Interviewer: How does a nanobody grip a surface where charged side chains, which are costly to strip of water, sit among nonpolar ones? That is the problem posed by this site on the bacterial Holliday junction resolvase RuvX.

The target: MLGEKIVLAIDPGSSKCGMALVRRDGAGELDLIWKSIVSTDNLVERIESAREEDEIHLLVIGNGTRSRPIVEELRDKLPGLGILVVDEKDTTMQARERYWQYHPRKGLWKFIPSTLRTPRDPVDDFVALILAERVLKA

The starting nanobody: EVQLVESGGGLVQAGGSLRLSCAASGFTFSVYRMGWYRQAPGKQRVVVASISDGGSTYYPDSVKGRFTISRDNAKNTVYLQMNSLKPEDTAVYYCAKQTFRINRVDHWGQGTQVTVSS

Folding the sequences together gives this model.
Amino acid sequence: MLGEKIVLAIDPGSSKCGMALVRRDGAGELDLIWKSIVSTDNLVERIESAREEDEIHLLVIGNGTRSRPIVEELRDKLPGLGILVVDEKDTTMQARERYWQYHPRKGLWKFIPSTLRTPRDPVDDFVALILAERVLKA
Amino acid sequence: EVQLVESGGGLVQAGGSLRLSCAASGFTFSVYRMGWYRQAPGKQRVVVASISDGGSTYYPDSVKGRFTISRDNAKNTVYLQMNSLKPEDTAVYYCAKQTFRINRVDHWGQGTQVTVSS
């Protein structure tokens, strides 16, 4: 049986990062603790504060174009916290579908496929959620 | 320890303005959502404004357009500008620190009285 694990997933970016804190219980069920979009400049402080609220077993970071300098900074400033870099292929499209599950379409919009309609809000936090789910389900 | 200290309350005539301040210490202010709540006599404490670490704001309809929350991360201070005050705005106003979990306040200030006379 799988042990309990809490991961903090990050969708890295140059100005902002998506974040999702996700727990897998002993039965393998996933629970979203929180998700957020934060300024990249505040990322280290946000992770340190999140560790005060919950034990975090692993950082999961998408392999996007901005991931390398962010991973380097996190390894330098947060030694001893495990970091797993993961492929974020197709996460943007999956994040858009997940966004619409949170914000149901109304009227005639409910007949338009989610792939043809762009959310009005950023979906970086949903990308992070998908990354966490991929790691915890693997 | 987390400390939140409100100031700026007082007596004001209807139609007037007040600016509340909340000095924060004991936590990394810049990464937390902060809020202002109020409690009228005999009523539950309710949110009147909140502001995320990134500056996004929320207001209930009862105060929207009249109240403005802002923050200064260099001074660890959150502000509430209250304009066009009405007698129904009379309450104790509390500064609040939220957790990263949605709609959870984990620390409150002692409160500052705002009284709006007709």

Designer: Every structure and outcome here is computed rather than measured. Numbering runs sequentially along each chain, not by an antibody scheme, and each variant is compared with the current lead, initially the starting nanobody.

Interviewer: What does Q98→P do in the binder's CDR3?

Designer: Predicted affinity increases, and this becomes the current lead. Q98 has no stable target contact, while proline grazes target E53. Binder Y32 now packs against E53, and binder D106 no longer holds its negative charge near it. Proline may act indirectly, by shaping the loop.

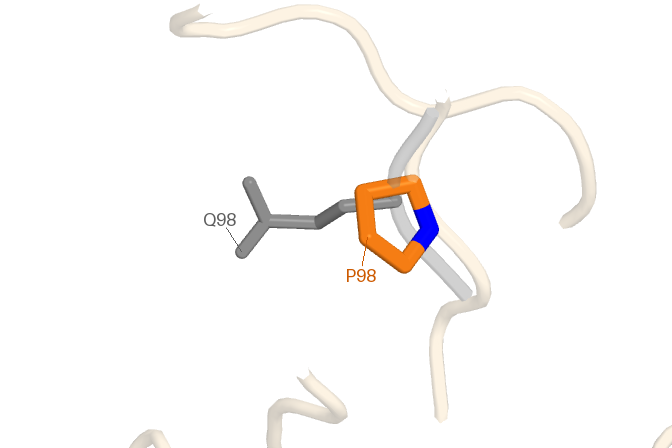
Q98→P, with no target residue near enough to draw; close-ups show old side chains in gray, new ones in orange and target residues in blue. Each close-up shows one of several predicted models, with close polar atoms joined by dashes; the text follows the consensus of the predictions, so the two can differ.

Interviewer: And S30→K, in CDR1?

Designer: It is a predicted gain and is carried forward. Serine hydrogen-bonds to target E45, on a helix. Lysine forms a salt bridge with E45 and rests against both it and target N42, so its charge and reach probably both help.

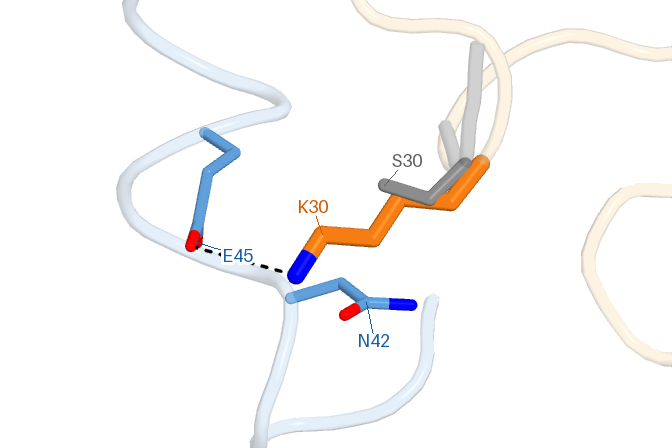
S30→K beside target N42 and E45.

Interviewer: What about D53→E + T99→I?

Designer: The calculation strongly disfavors the pair. In the current lead, binder D53 in CDR2 brushes target I37 and V38, while T99 in CDR3 lies against target E53. The variant has no reliable placement. Either larger side chain might crowd the interface, but their effects cannot be separated.

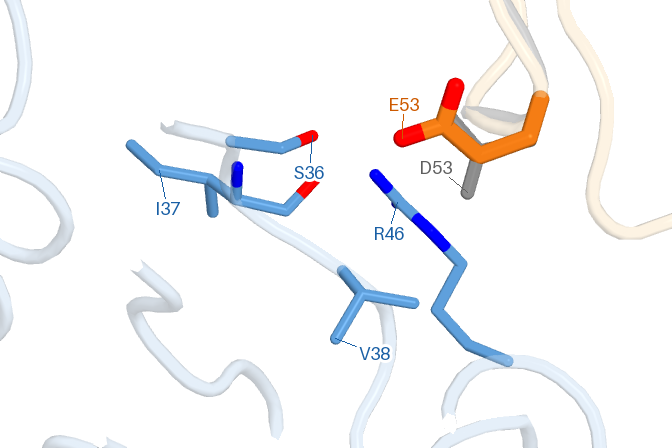
D53→E overlaid on the earlier pose, near target S36, I37, V38 and R46.

Interviewer: How does V31→K + F100→K fare?

Designer: It is expected to be a much weaker binder, and no dependable pose emerges. V31 in CDR1 normally meets target E45 and R46, while F100 in CDR3 nestles among target W34, R46, S49, A50 and E53. Burying positive charges near R46 is plausibly costly, though neither edit is isolated.

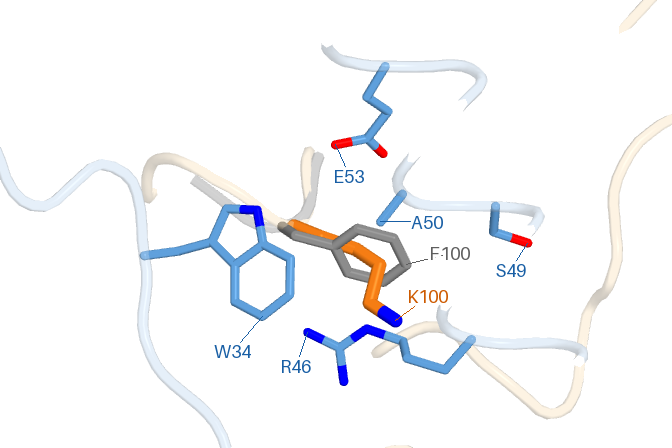
F100→K overlaid on the earlier pose, among target W34, R46, S49, A50 and E53.

Interviewer: And binder D53→I alone?

Designer: That brings a large predicted loss, with no trustworthy pose. Aspartate's faint contacts with target I37 and V38 do not explain it. Its small size and charge may matter together.

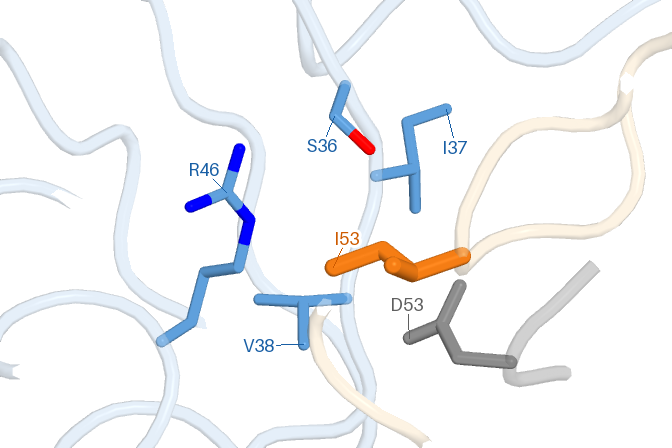
D53→I near target S36, I37, V38 and R46.

Interviewer: What happens with Y32→R + R101→N?

Designer: Predicted affinity decreases sharply, and the binder cannot be placed with confidence. Y32 in CDR1 ordinarily lies against target S49 and E53, hydrogen-bonding to the latter. R101 in CDR3 contacts target I33 and forms a salt bridge with target D54. Either edit could be responsible.

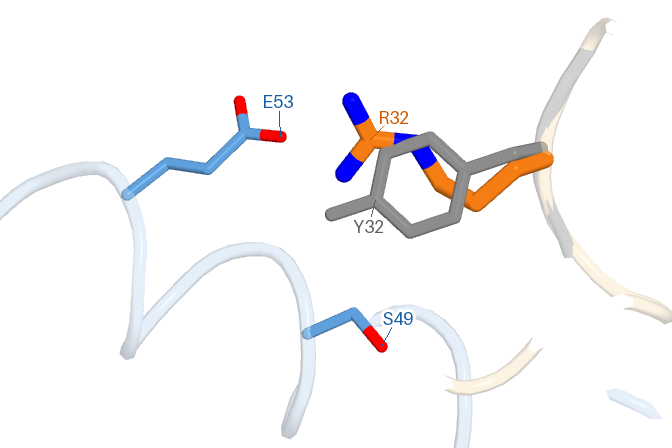
Y32→R overlaid on the earlier pose, beside target S49 and E53.

Interviewer: What about Y32→F?

Designer: Predicted affinity is essentially unchanged, so the current lead keeps tyrosine. Phenylalanine retains the contact with target S49 but gives up the packing and hydrogen bond with target E53. The hydroxyl seems dispensable.

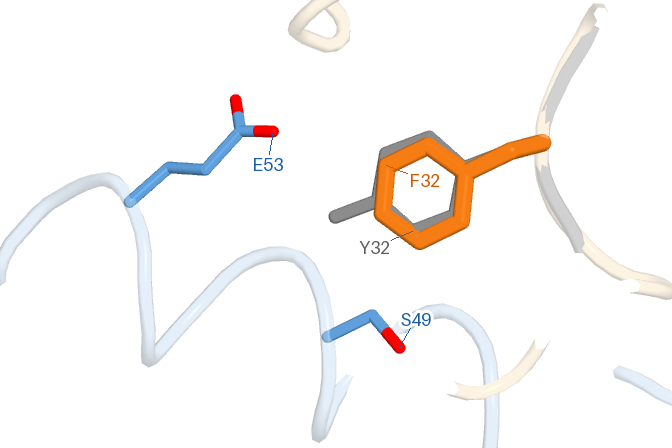
Y32→F beside target S49 and E53.

Interviewer: And Y32→T + R101→N?

Designer: This is strongly disfavored by the calculation, with no reliable pose. It removes the ring that meets target S49 and the charge that pairs with target D54. Both variants containing R101→N fare badly, but both also lose that ring, so the cause remains open.

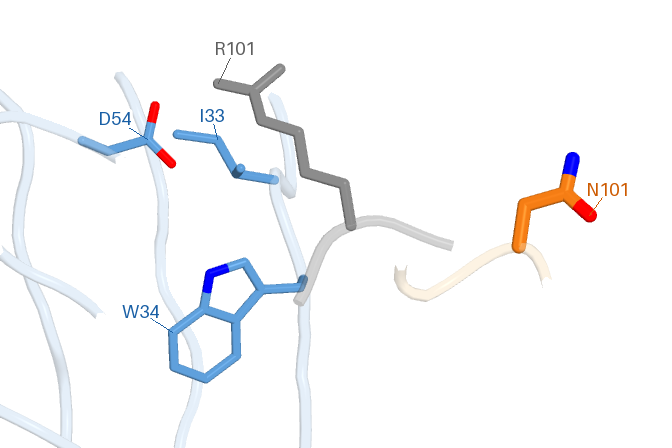
R101→N overlaid on the earlier pose, near target I33, W34 and D54.

Interviewer: What comes of R33→A + I102→P?

Designer: A predicted gain, and both edits join the current lead. Binder position 33, in CDR1, has no persistent target contact before or after. Nor does I102 in CDR3, but proline there lightly touches target I33 and W34, on a strand. The pose shifts, suggesting an effect on loop shape, though neither edit can take the credit alone.

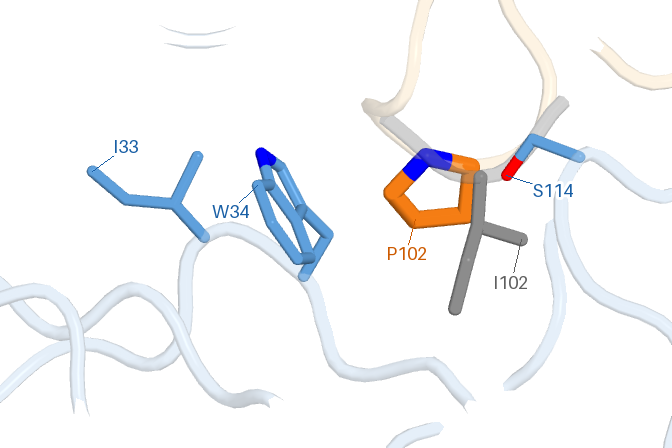
I102→P near target I33, W34 and S114, with the old binder overlaid on the new pose.

Interviewer: And next door, N103→G?

Designer: The calculation is indifferent, so asparagine stays. It has no stable target contact, and glycine only skims target S114 in a shifted pose.

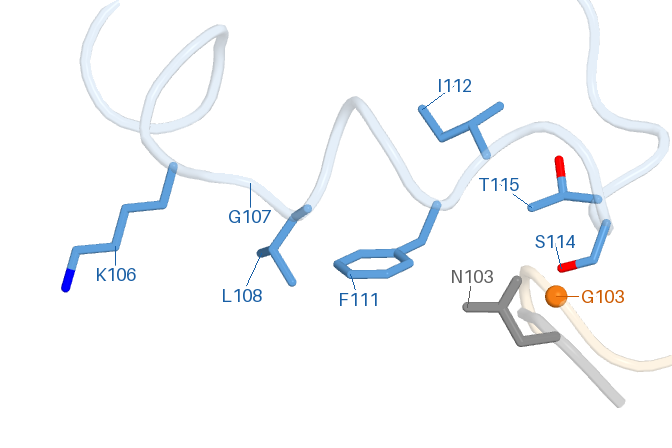
N103→G with target residues including F111, I112 and S114.

Interviewer: What does V31→A do?

Designer: It causes a large predicted loss. In the current lead, valine fits against target N42, E45 and R46. Alanine only grazes target E45, R46 and S49, and the binder moves. Valine's two extra carbons probably fill space that alanine cannot.

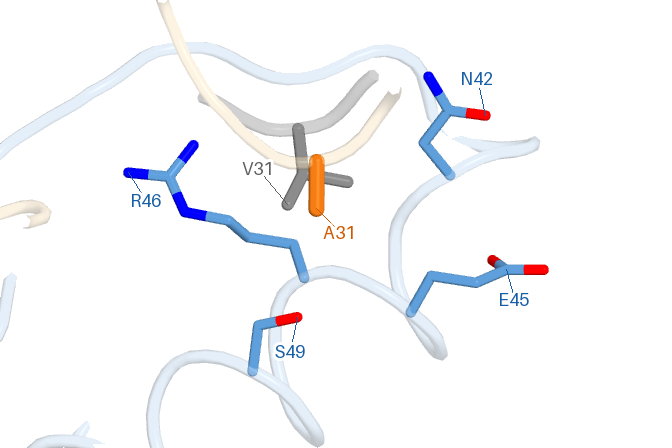
V31→A among target N42, E45, R46 and S49.

Interviewer: How about N103→S?

Designer: Predicted affinity holds about level, and the edit is not kept. The pose shifts, but neither polar side chain steadily engages the target.

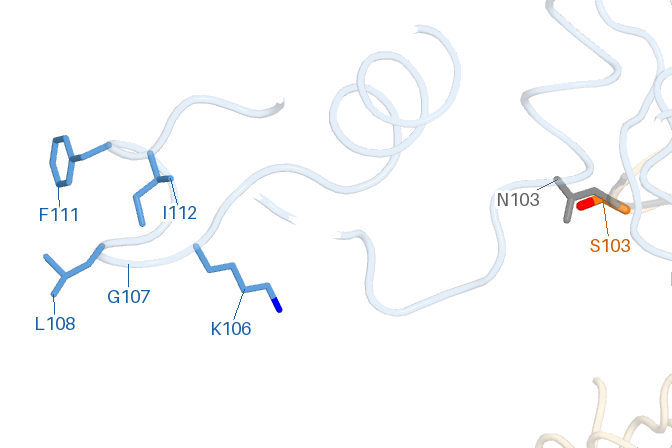
N103→S with target K106, G107, L108, F111 and I112.

Interviewer: And F100→L?

Designer: The variant is expected to be a much weaker binder. Yet leucine touches the same target residues and keeps the backbone hydrogen bond to target E53. As the pose shifts, binder T99 loses its packing against E53, while binder D53 gains a salt bridge with target R46. These contacts do not readily explain so large a loss; perhaps a broad, flat ring fills the site better.

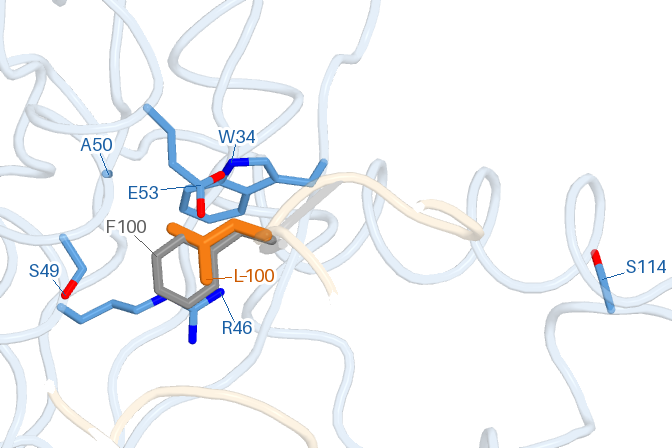
F100→L with target W34, R46, S49, A50, E53 and S114.

Interviewer: What about S56→A, in CDR2?

Designer: There is no appreciable predicted change, and serine stays. Although the pose moves, neither residue holds a contact with the target.

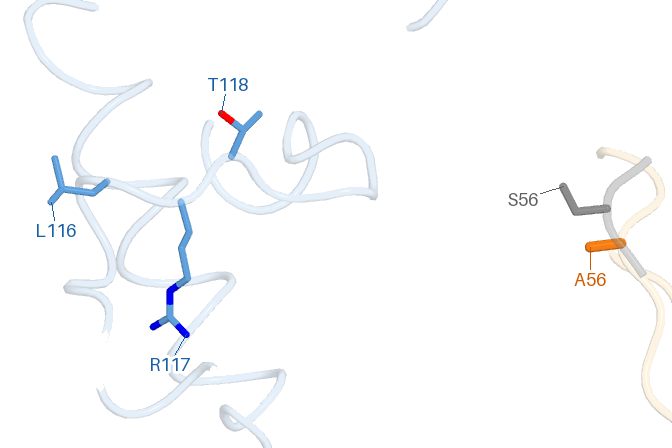
S56→A with target L116, R117 and T118.

Interviewer: And its neighbor, T57→W?

Designer: It is neutral in the calculation and is not adopted. Neither residue settles against the target, so the added bulk presumably stays outside the interface.

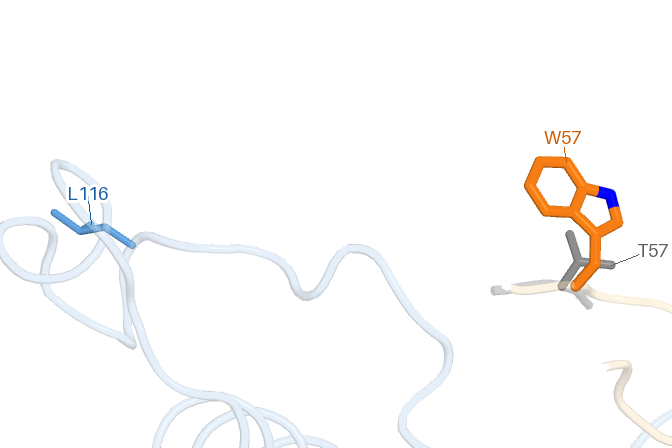
T57→W with target L116.

Interviewer: How does Y32→F + S56→G compare?

Designer: It is expected to bind about as well, leaving the current lead in place. The ring again keeps target S49 and loses target E53, while binder position 56 remains unengaged despite a shift in pose.

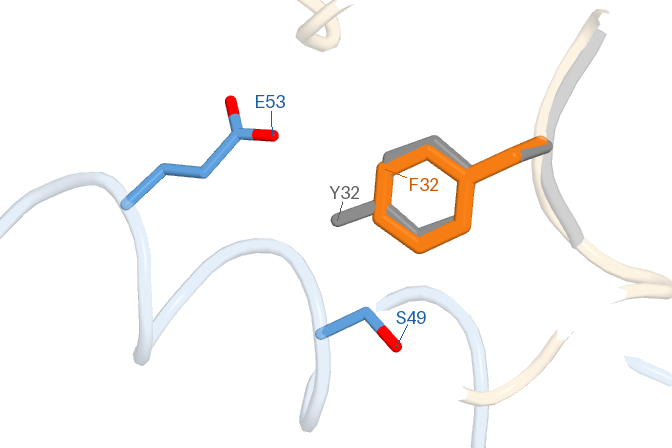
Y32→F next to target S49 and E53.

Interviewer: What does K30→E do?

Designer: Predicted affinity decreases steeply. The salt bridge to target E45 disappears, packing against target N42 fades to a light touch, and the pose shifts. Repulsion from E45 is the likely reason, consistent with positive lysine being favored over both neutral serine and negative glutamate.

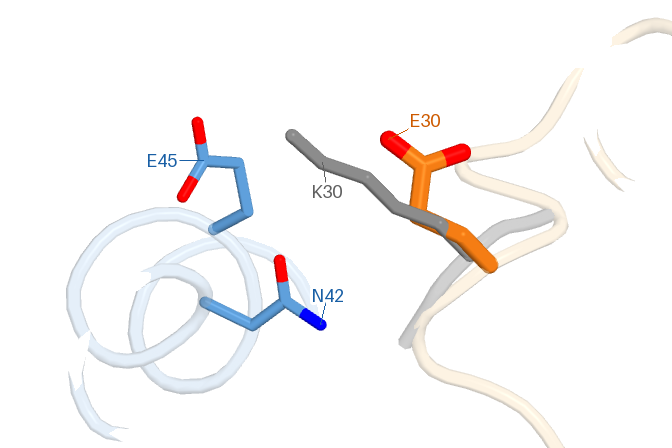
K30→E beside target N42 and E45.

Interviewer: Which design is best overall?

Designer: The one carrying S30→K + R33→A + Q98→P + I102→P. It is expected to be a much stronger binder than the start, and its interface is predicted with confidence.

Its sequence: EVQLVESGGGLVQAGGSLRLSCAASGFTFKVYAMGWYRQAPGKQRVVVASISDGGSTYYPDSVKGRFTISRDNAKNTVYLQMNSLKPEDTAVYYCAKPTFRPNRVDHWGQGTQVTVSS

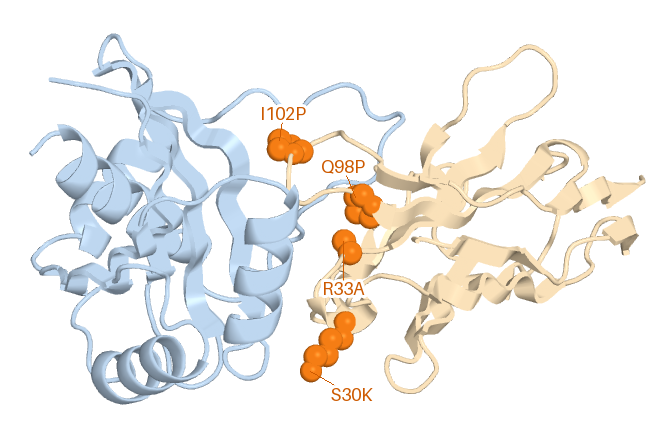
The final complex, with the target pale blue, the binder pale orange and side chains that differ from the start as orange spheres.

Interviewer: So what does this target want from a binder?

Designer: The predictions favor nonpolar packing flanked by positive charges facing the target's acids. In CDR1, that means lysine at 30 for target E45, valine's bulk at 31, and tyrosine or phenylalanine at 32 against target S49. In CDR3, they favor phenylalanine at 100, between target W34 and the helix, and proline at 98. Proline at 102 is supported only together with alanine at 33. Binder T28, T99 and R101 complete the modelled interface, meeting target E45, E53 and D54 respectively, though none is varied alone.

The predictions argue against an acid at binder position 30, alanine at 31, leucine at 100, paired lysines at 31 and 100, or isoleucine in place of binder D53. The edits at binder positions 56, 57 and 103 make little computed difference.